# Minibinder design against a putative pre-16S rRNA nuclease

The target was a putative pre-16S rRNA nuclease from the Parcubacteria group, or possibly one domain of it.

Target sequence: MKILAIDYGEKQIGLAVSNARETIALPFGILENDDELLNNLEDIISKEEIEKIVIGIPSYNQKTKIYKDIQTFTARLANTFSIPVMPQDELLTTEAARRVTDKKQKNRHDLAAFHILESYLFGAC

Starting minibinder, 63 residues: SRYEERRRRFEEAFNRYKELLKNHDLTEEEIRRILNFMRSAGPRLAPLIEEEILFIIRIFKQQ

Co-folded model of the target and the binder:
């Protein structure tokens, strides 16, 4: 199944993709979180023949604005596209530690999406 | 030893990937990025089938 993974941010969205065999995950790109976002996602879903979306969700703190924004965004994806949209729980120690300790990766939403996809496909390797 | 055999098989596959990449109209920078990815992922990607190699090439060319 060709899978698109999303790392949702307030200003930017990170993307990663799998091959149909689900053996490879790769960072794909970064989109601005603006009024064209759903149109840009539709183009990518069509061109890449995406069959499932996986979206990272920080379930460790469900009272945050970002957690609620991700839930709203997940519902928008499900209502806009006819493919499954699956939450993937983000591991606090892995992603949070990386974002805090590596400034080069702090703005790399595509790398975060890649790690979300790896976790979905291969578990917590 | 099994460790030395596994490492040898990985290096043989990696050398084949280097030669295959030269045949796909890639810049030297694109080749370097792909090879770095393949080495970073290590034995989990070896041996790759043609579909997987073509997928990696296509995605890296879009960046």
């Amino acid at each position: 199944m060709k899978i698109l993974a999303i790392d949702y941010g307030e200003k930017q969205i990170g993307l990663a993709v799998s091959n149909a065999r689900e053996t490879i995950a790769l960072p794909f790109g970064i989109l601005e979180n603006d009024d064209e976002l759903l149109n840009n996602l539709e183009d990518i879903i069509s061109k890449e023949e995406i069959e499932k979306i996986v979206i990272g969700i920080p379930s460790y703190n469900q009272k945050t604005k970002i957690y609620k924004d991700i839930q709203t965004f997940t519902a928008r994806l499900a209502n806009t596209f006819s493919i499954p949209v699956m939450p993937q729980d983000e591991l606090l120690t892995t992603e949070a530690a990386r974002r805090v300790t590596d400034k080069k990766q702090k703005n790399r939403h595509d790398l975060a999406a890649f790690h979300i996809l790896e976790s979905y496909l291969f578990g917590a390797c | 030893s099994r460790y030395e055999e596994r490492r040898r098989r990985f290096e043989e596959a990696f050398n084949r990937y280097k030669e295959l990449l030269k045949n796909h109209d890639l810049t030297e920078e694109e080749i370097r990025r792909i090879l770095n990815f393949m080495r970073s992922a290590g034995p989990r990607l070896a041996p790759l089938i043609e579909e997987e190699i073509l997928f990696i090439i296509r995605i890296f060319k879009q960046q």

The site centred on target residues V17 to F28, where strands and a loop presented hydrophobic V17, I24, L26 and F28 beside polar N19, R21 and T23. Target helices added E48, F114, E118 and F122.

The starting binder, which served as the first lead, engaged mainly through helix 4. All structures and binding outcomes described here came from computation, not from experiments. Substitutions always refer to the binder.

## 1. E52D

E52D left predicted affinity about the same and was not kept. In helix 4, glutamate had hydrogen-bonded to target T23. The shorter aspartate instead bonded to target N19 and formed a salt bridge with R21, still touching I24. Binder F37 and L48 gained contact with target I24, while binder F55 lost target V17, so gains and losses may have cancelled.

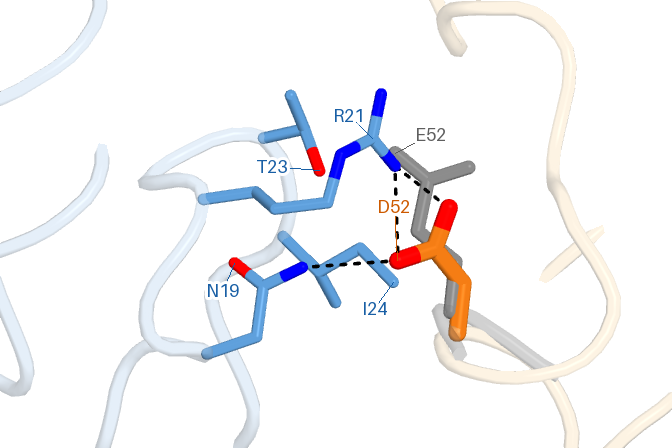
E52D, with the old side chain gray, the new one orange, and target N19, R21, T23 and I24 blue. In every panel, a dashed line is a polar contact in that particular model; the text follows the consensus of the predictions, so the two can differ.

## 2. E51T+Q62Y

E51T+Q62Y was predicted to bind more weakly than the current lead. On helix 4, E51 had hydrogen-bonded to target N19, and Q62 had grazed target F28 and E48. The mutant could not be placed reliably, leaving its contacts and each substitution's role unknown.

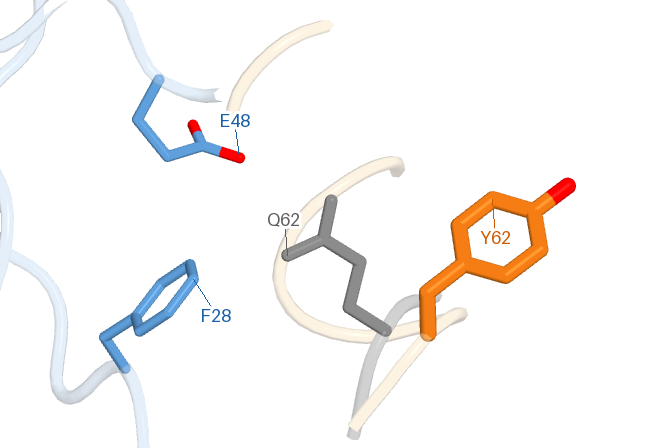
Q62Y with target F28 and E48.

## 3. F37K

Predicted affinity was lower with F37K. The helix 2 phenylalanine had rested against target L26, whereas lysine found no lasting partner. Binder E51 gained contact with target R21, and binder R58 approached the like-charged target K2. Losing the L26 contact, perhaps with some repulsion, may explain the drop.

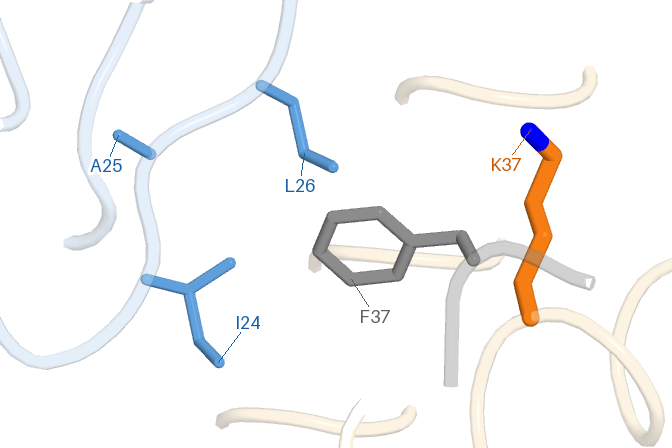
F37K with target I24, A25 and L26.

## 4. I59R+F60H

I59R+F60H came out far behind in the prediction. In helix 4, I59 had covered target V17, L26 and F28, and F60 had also met L26. No dependable pose emerged for the mutant. Charged or polar side chains probably suited this hydrophobic patch poorly, though neither substitution was tested alone.

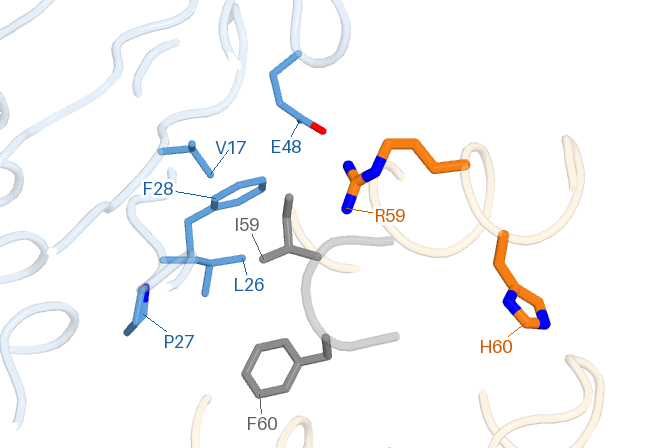
I59R+F60H laid onto the earlier pose, with target V17, L26, P27, F28 and E48.

## 5. I56L

I56L was predicted to weaken binding. Both side chains lay against target I24 and L26 from helix 4, and binder F37 gained contact with I24. The contacts did not explain the loss, although leucine's different branching may have fitted less well.

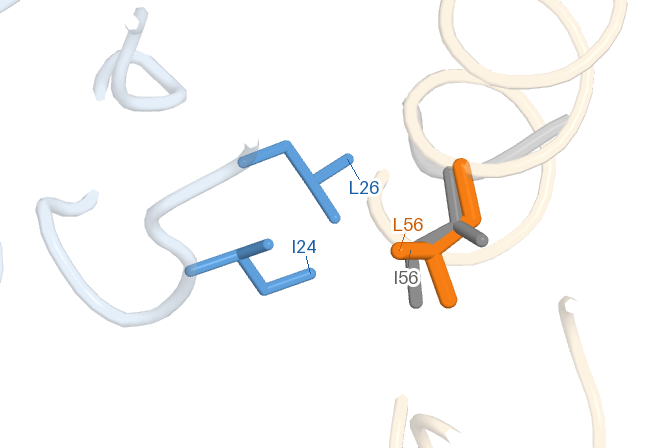
I56L with target I24 and L26.

## 6. Q62F

The Q62F mutant had lower predicted affinity. Glutamine had brushed target F28 and E48 from the end of helix 4, but phenylalanine made no stable contact, while binder E51 picked up target R21. The bulky ring apparently could not exploit the nearby hydrophobic surface.

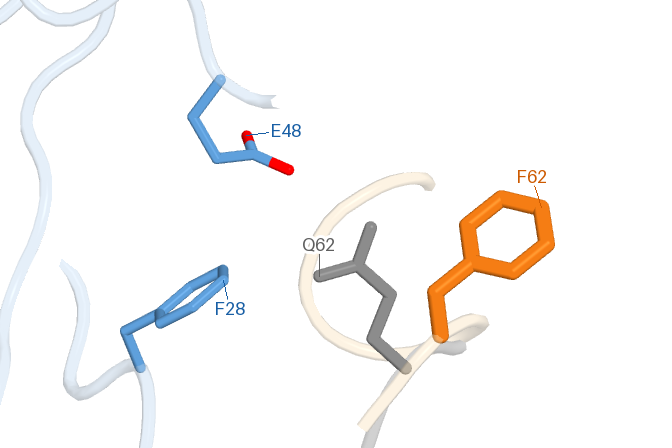
Q62F with target F28 and E48.

## 7. P47K+E52D

P47K+E52D was predicted to bind more tightly and became the current lead. In helix 3, P47 had made no steady contact, and K47 only skimmed target R21. D52 retained the hydrogen bond to target T23, added one to N19, and lay against R21 in a salt bridge. It gave up target I24, which binder F37 and L48 now touched. Since E52D alone had been neutral, P47K seemed to matter, either by itself or by letting the backbone position D52 better.

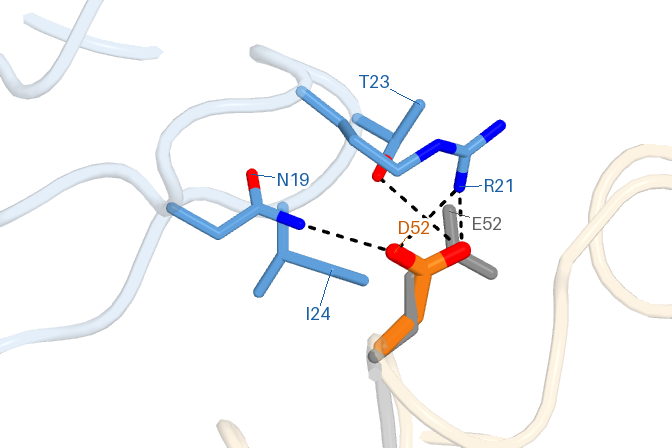
E52D with target N19, R21, T23 and I24.

## 8. L48H+D52L

L48H+D52L was predicted to impair binding. Loop residue L48 had touched target I24, and D52 had engaged target N19, R21 and T23. Neither replacement held a contact, and the pose changed. Leucine cannot reproduce aspartate's polar bonds, but the more polar histidine may also have contributed.

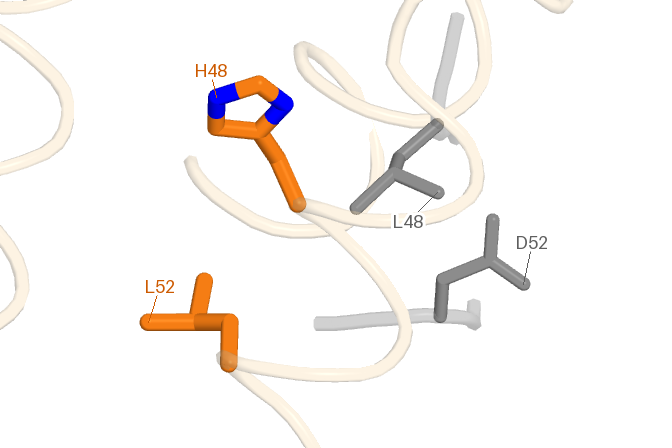
L48H+D52L, with the old binder laid onto the new pose.

## 9. F55I+F60M

Predicted affinity was far lower for F55I+F60M. From helix 4, F55 had spanned target V17, S18, N19, I24 and L26, with F60 also against L26. The mutant had no trustworthy pose. Both replacements were hydrophobic, suggesting that aromatic size or shape mattered at one or both positions.

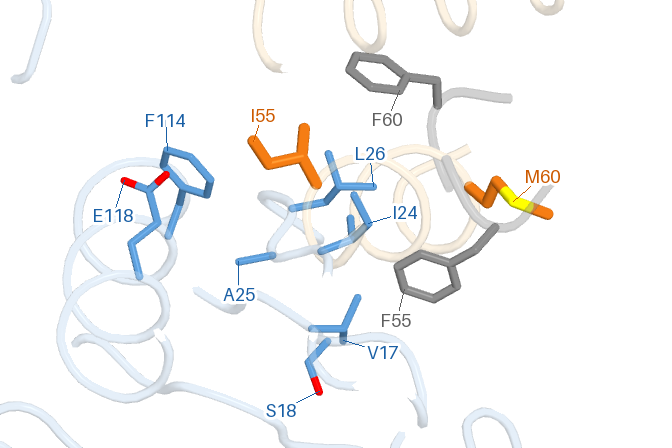
F55I+F60M laid onto the earlier pose, with target V17, S18, I24, A25, L26, F114 and E118.

## 10. E30Q+Q62L

E30Q+Q62L came out ahead in the prediction and was carried forward. Position 30 in helix 2 had no steady target contact before or after. L62 settled against target F28, which glutamine had only grazed. Leucine plausibly fitted where the larger aromatic rings had not, though removing E30's charge could also have helped.

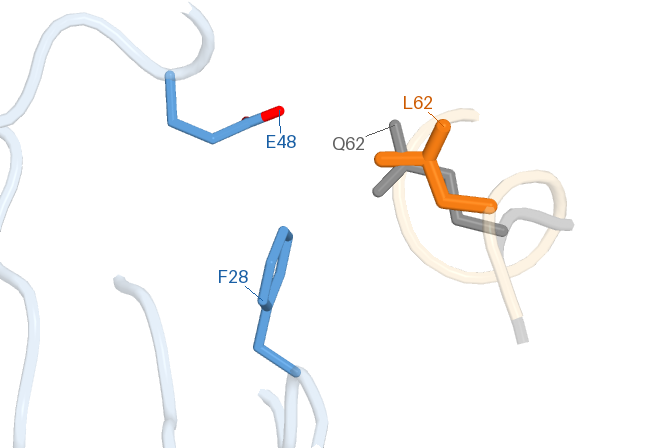
Q62L with target F28 and E48.

## 11. F37K

On the current lead, F37K left predicted binding essentially unchanged and was not adopted. F37 by now touched target I24, L26 and F114, and lysine kept only L26. That contact, absent in mutant 3 and perhaps made by lysine's hydrocarbon stem, may explain the tolerance here.

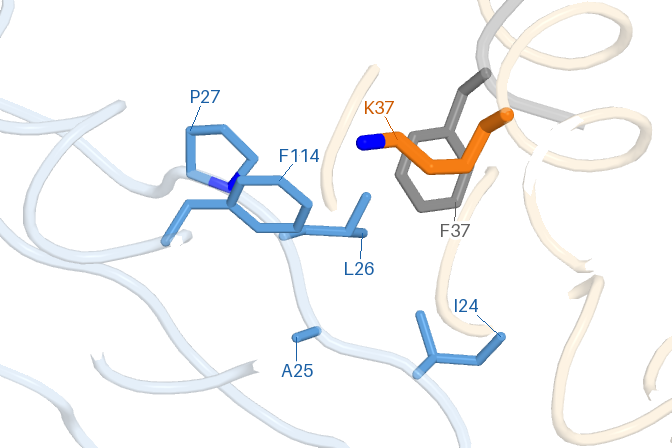
F37K with target I24, A25, L26, P27 and F114.

## 12. K18R

K18R was predicted to bind far more weakly. Neither side chain at this helix 1 position held a target contact, and the charge was conserved, so the interface offered no explanation.

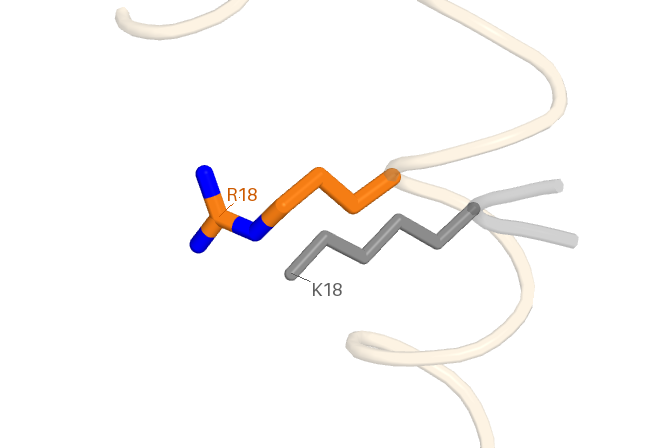
K18R, with no target residue near enough to draw.

## 13. R44D+L62A

R44D+L62A was predicted to impair binding severely. R44 in helix 3 had leaned on target F122, and L62 on target F28. Both contacts disappeared. Alanine was probably too short, and aspartate may have been repelled by target E118, but the effects were not separated.

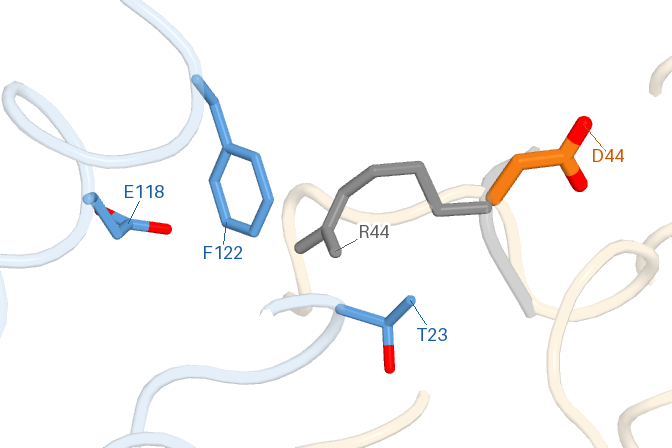
R44D with target T23, E118 and F122.

## 14. E28P+F37K

In the prediction, E28P+F37K fell far behind the current lead. Binder position 28 had no lasting contact in either form, while K37 lost phenylalanine's contacts with target I24, L26 and F114. F37K alone had been neutral on this lead, implicating proline, which may have disturbed helix 2 by itself or together with lysine.

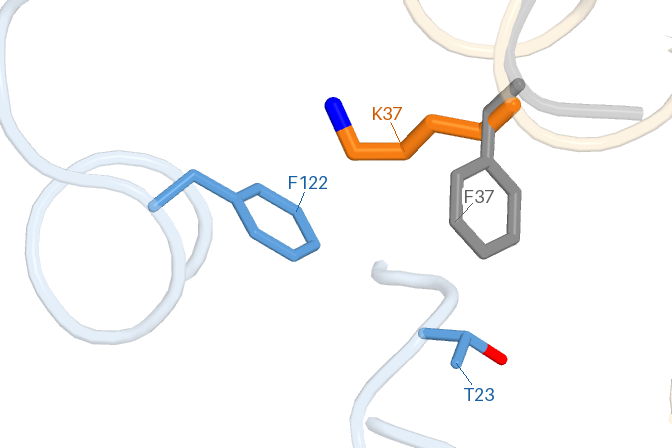
F37K with target T23 and F122, the old binder laid onto the new pose.

## 15. E50P

E50P came out about level in the prediction and was not retained. Neither residue steadily engaged the target. Proline is often tolerated at the start of a helix, which may have applied here in helix 4.

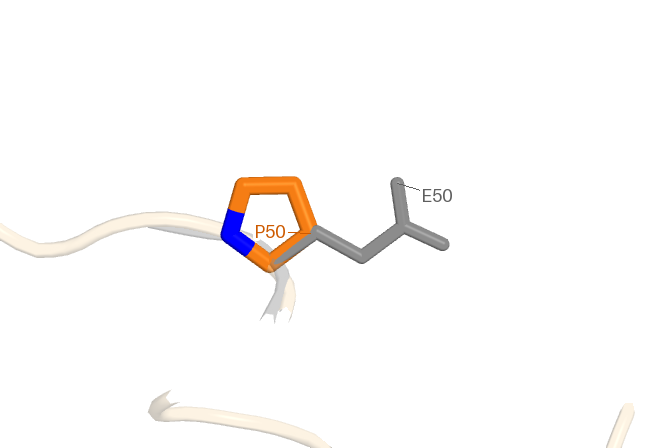
E50P, with no target residue near enough to draw.

## 16. A41L

A41L was predicted to strengthen binding and became the current lead. Alanine in helix 2 had no steady partner, whereas leucine just reached target I24. It may have extended the hydrophobic face or supported neighbouring side chains, but so light a contact did not fully explain the gain.

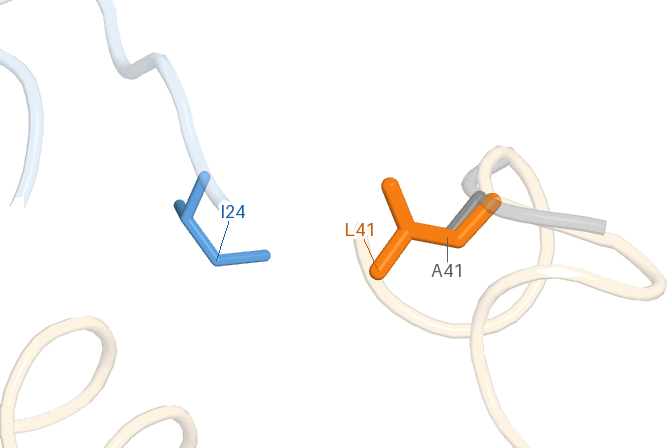
A41L with target I24.

## Final design and target preferences

The best design carried E30Q+A41L+P47K+E52D+Q62L. Its predicted affinity was far higher than the starting binder's, and its interface was modelled with confidence.

Final sequence: SRYEERRRRFEEAFNRYKELLKNHDLTEEQIRRILNFMRSLGPRLAKLIEEDILFIIRIFKLQ

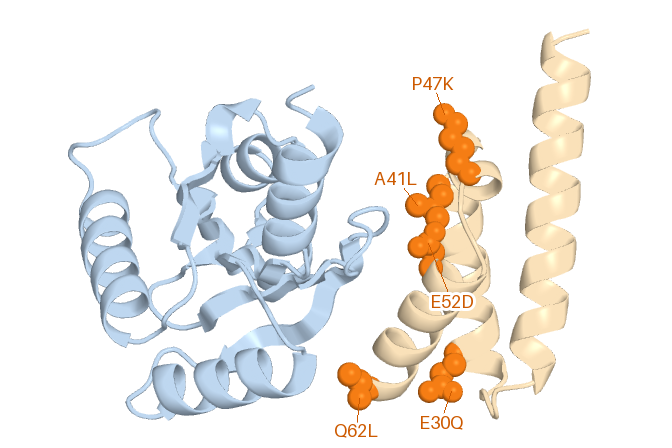
The final complex, with the target pale blue, the binder pale orange and the substituted side chains as orange spheres.

The predictions favored a hydrophobic binder face over target V17, I24, L26 and F28, built from aromatic F55 and F60 and branched I56, I59 and L62. Binder L48 and F37 added coverage, F37 also reaching target F114, and leucine was preferred to alanine at binder position 41.

Around that face, the favored design placed complementary polar groups. Binder D52 engaged target N19, R21 and T23, with binder I49 also against R21. Binder R44 formed a salt bridge with target E118, bonded to the T23 backbone and rested on F122. Binder R58 paired with target E48, and binder Q63 bonded to the backbone of target P27, although positions 49, 58 and 63 were never varied.

The predictions argued against leucine at binder position 56, aromatic rings at 62 and, for unclear reasons, arginine at 18. Paired substitutions gave less specific warnings against making 59 and 60 polar, removing the rings at 55 and 60, giving up the contacts of L48 and D52 or of R44 and L62, and placing proline at 28.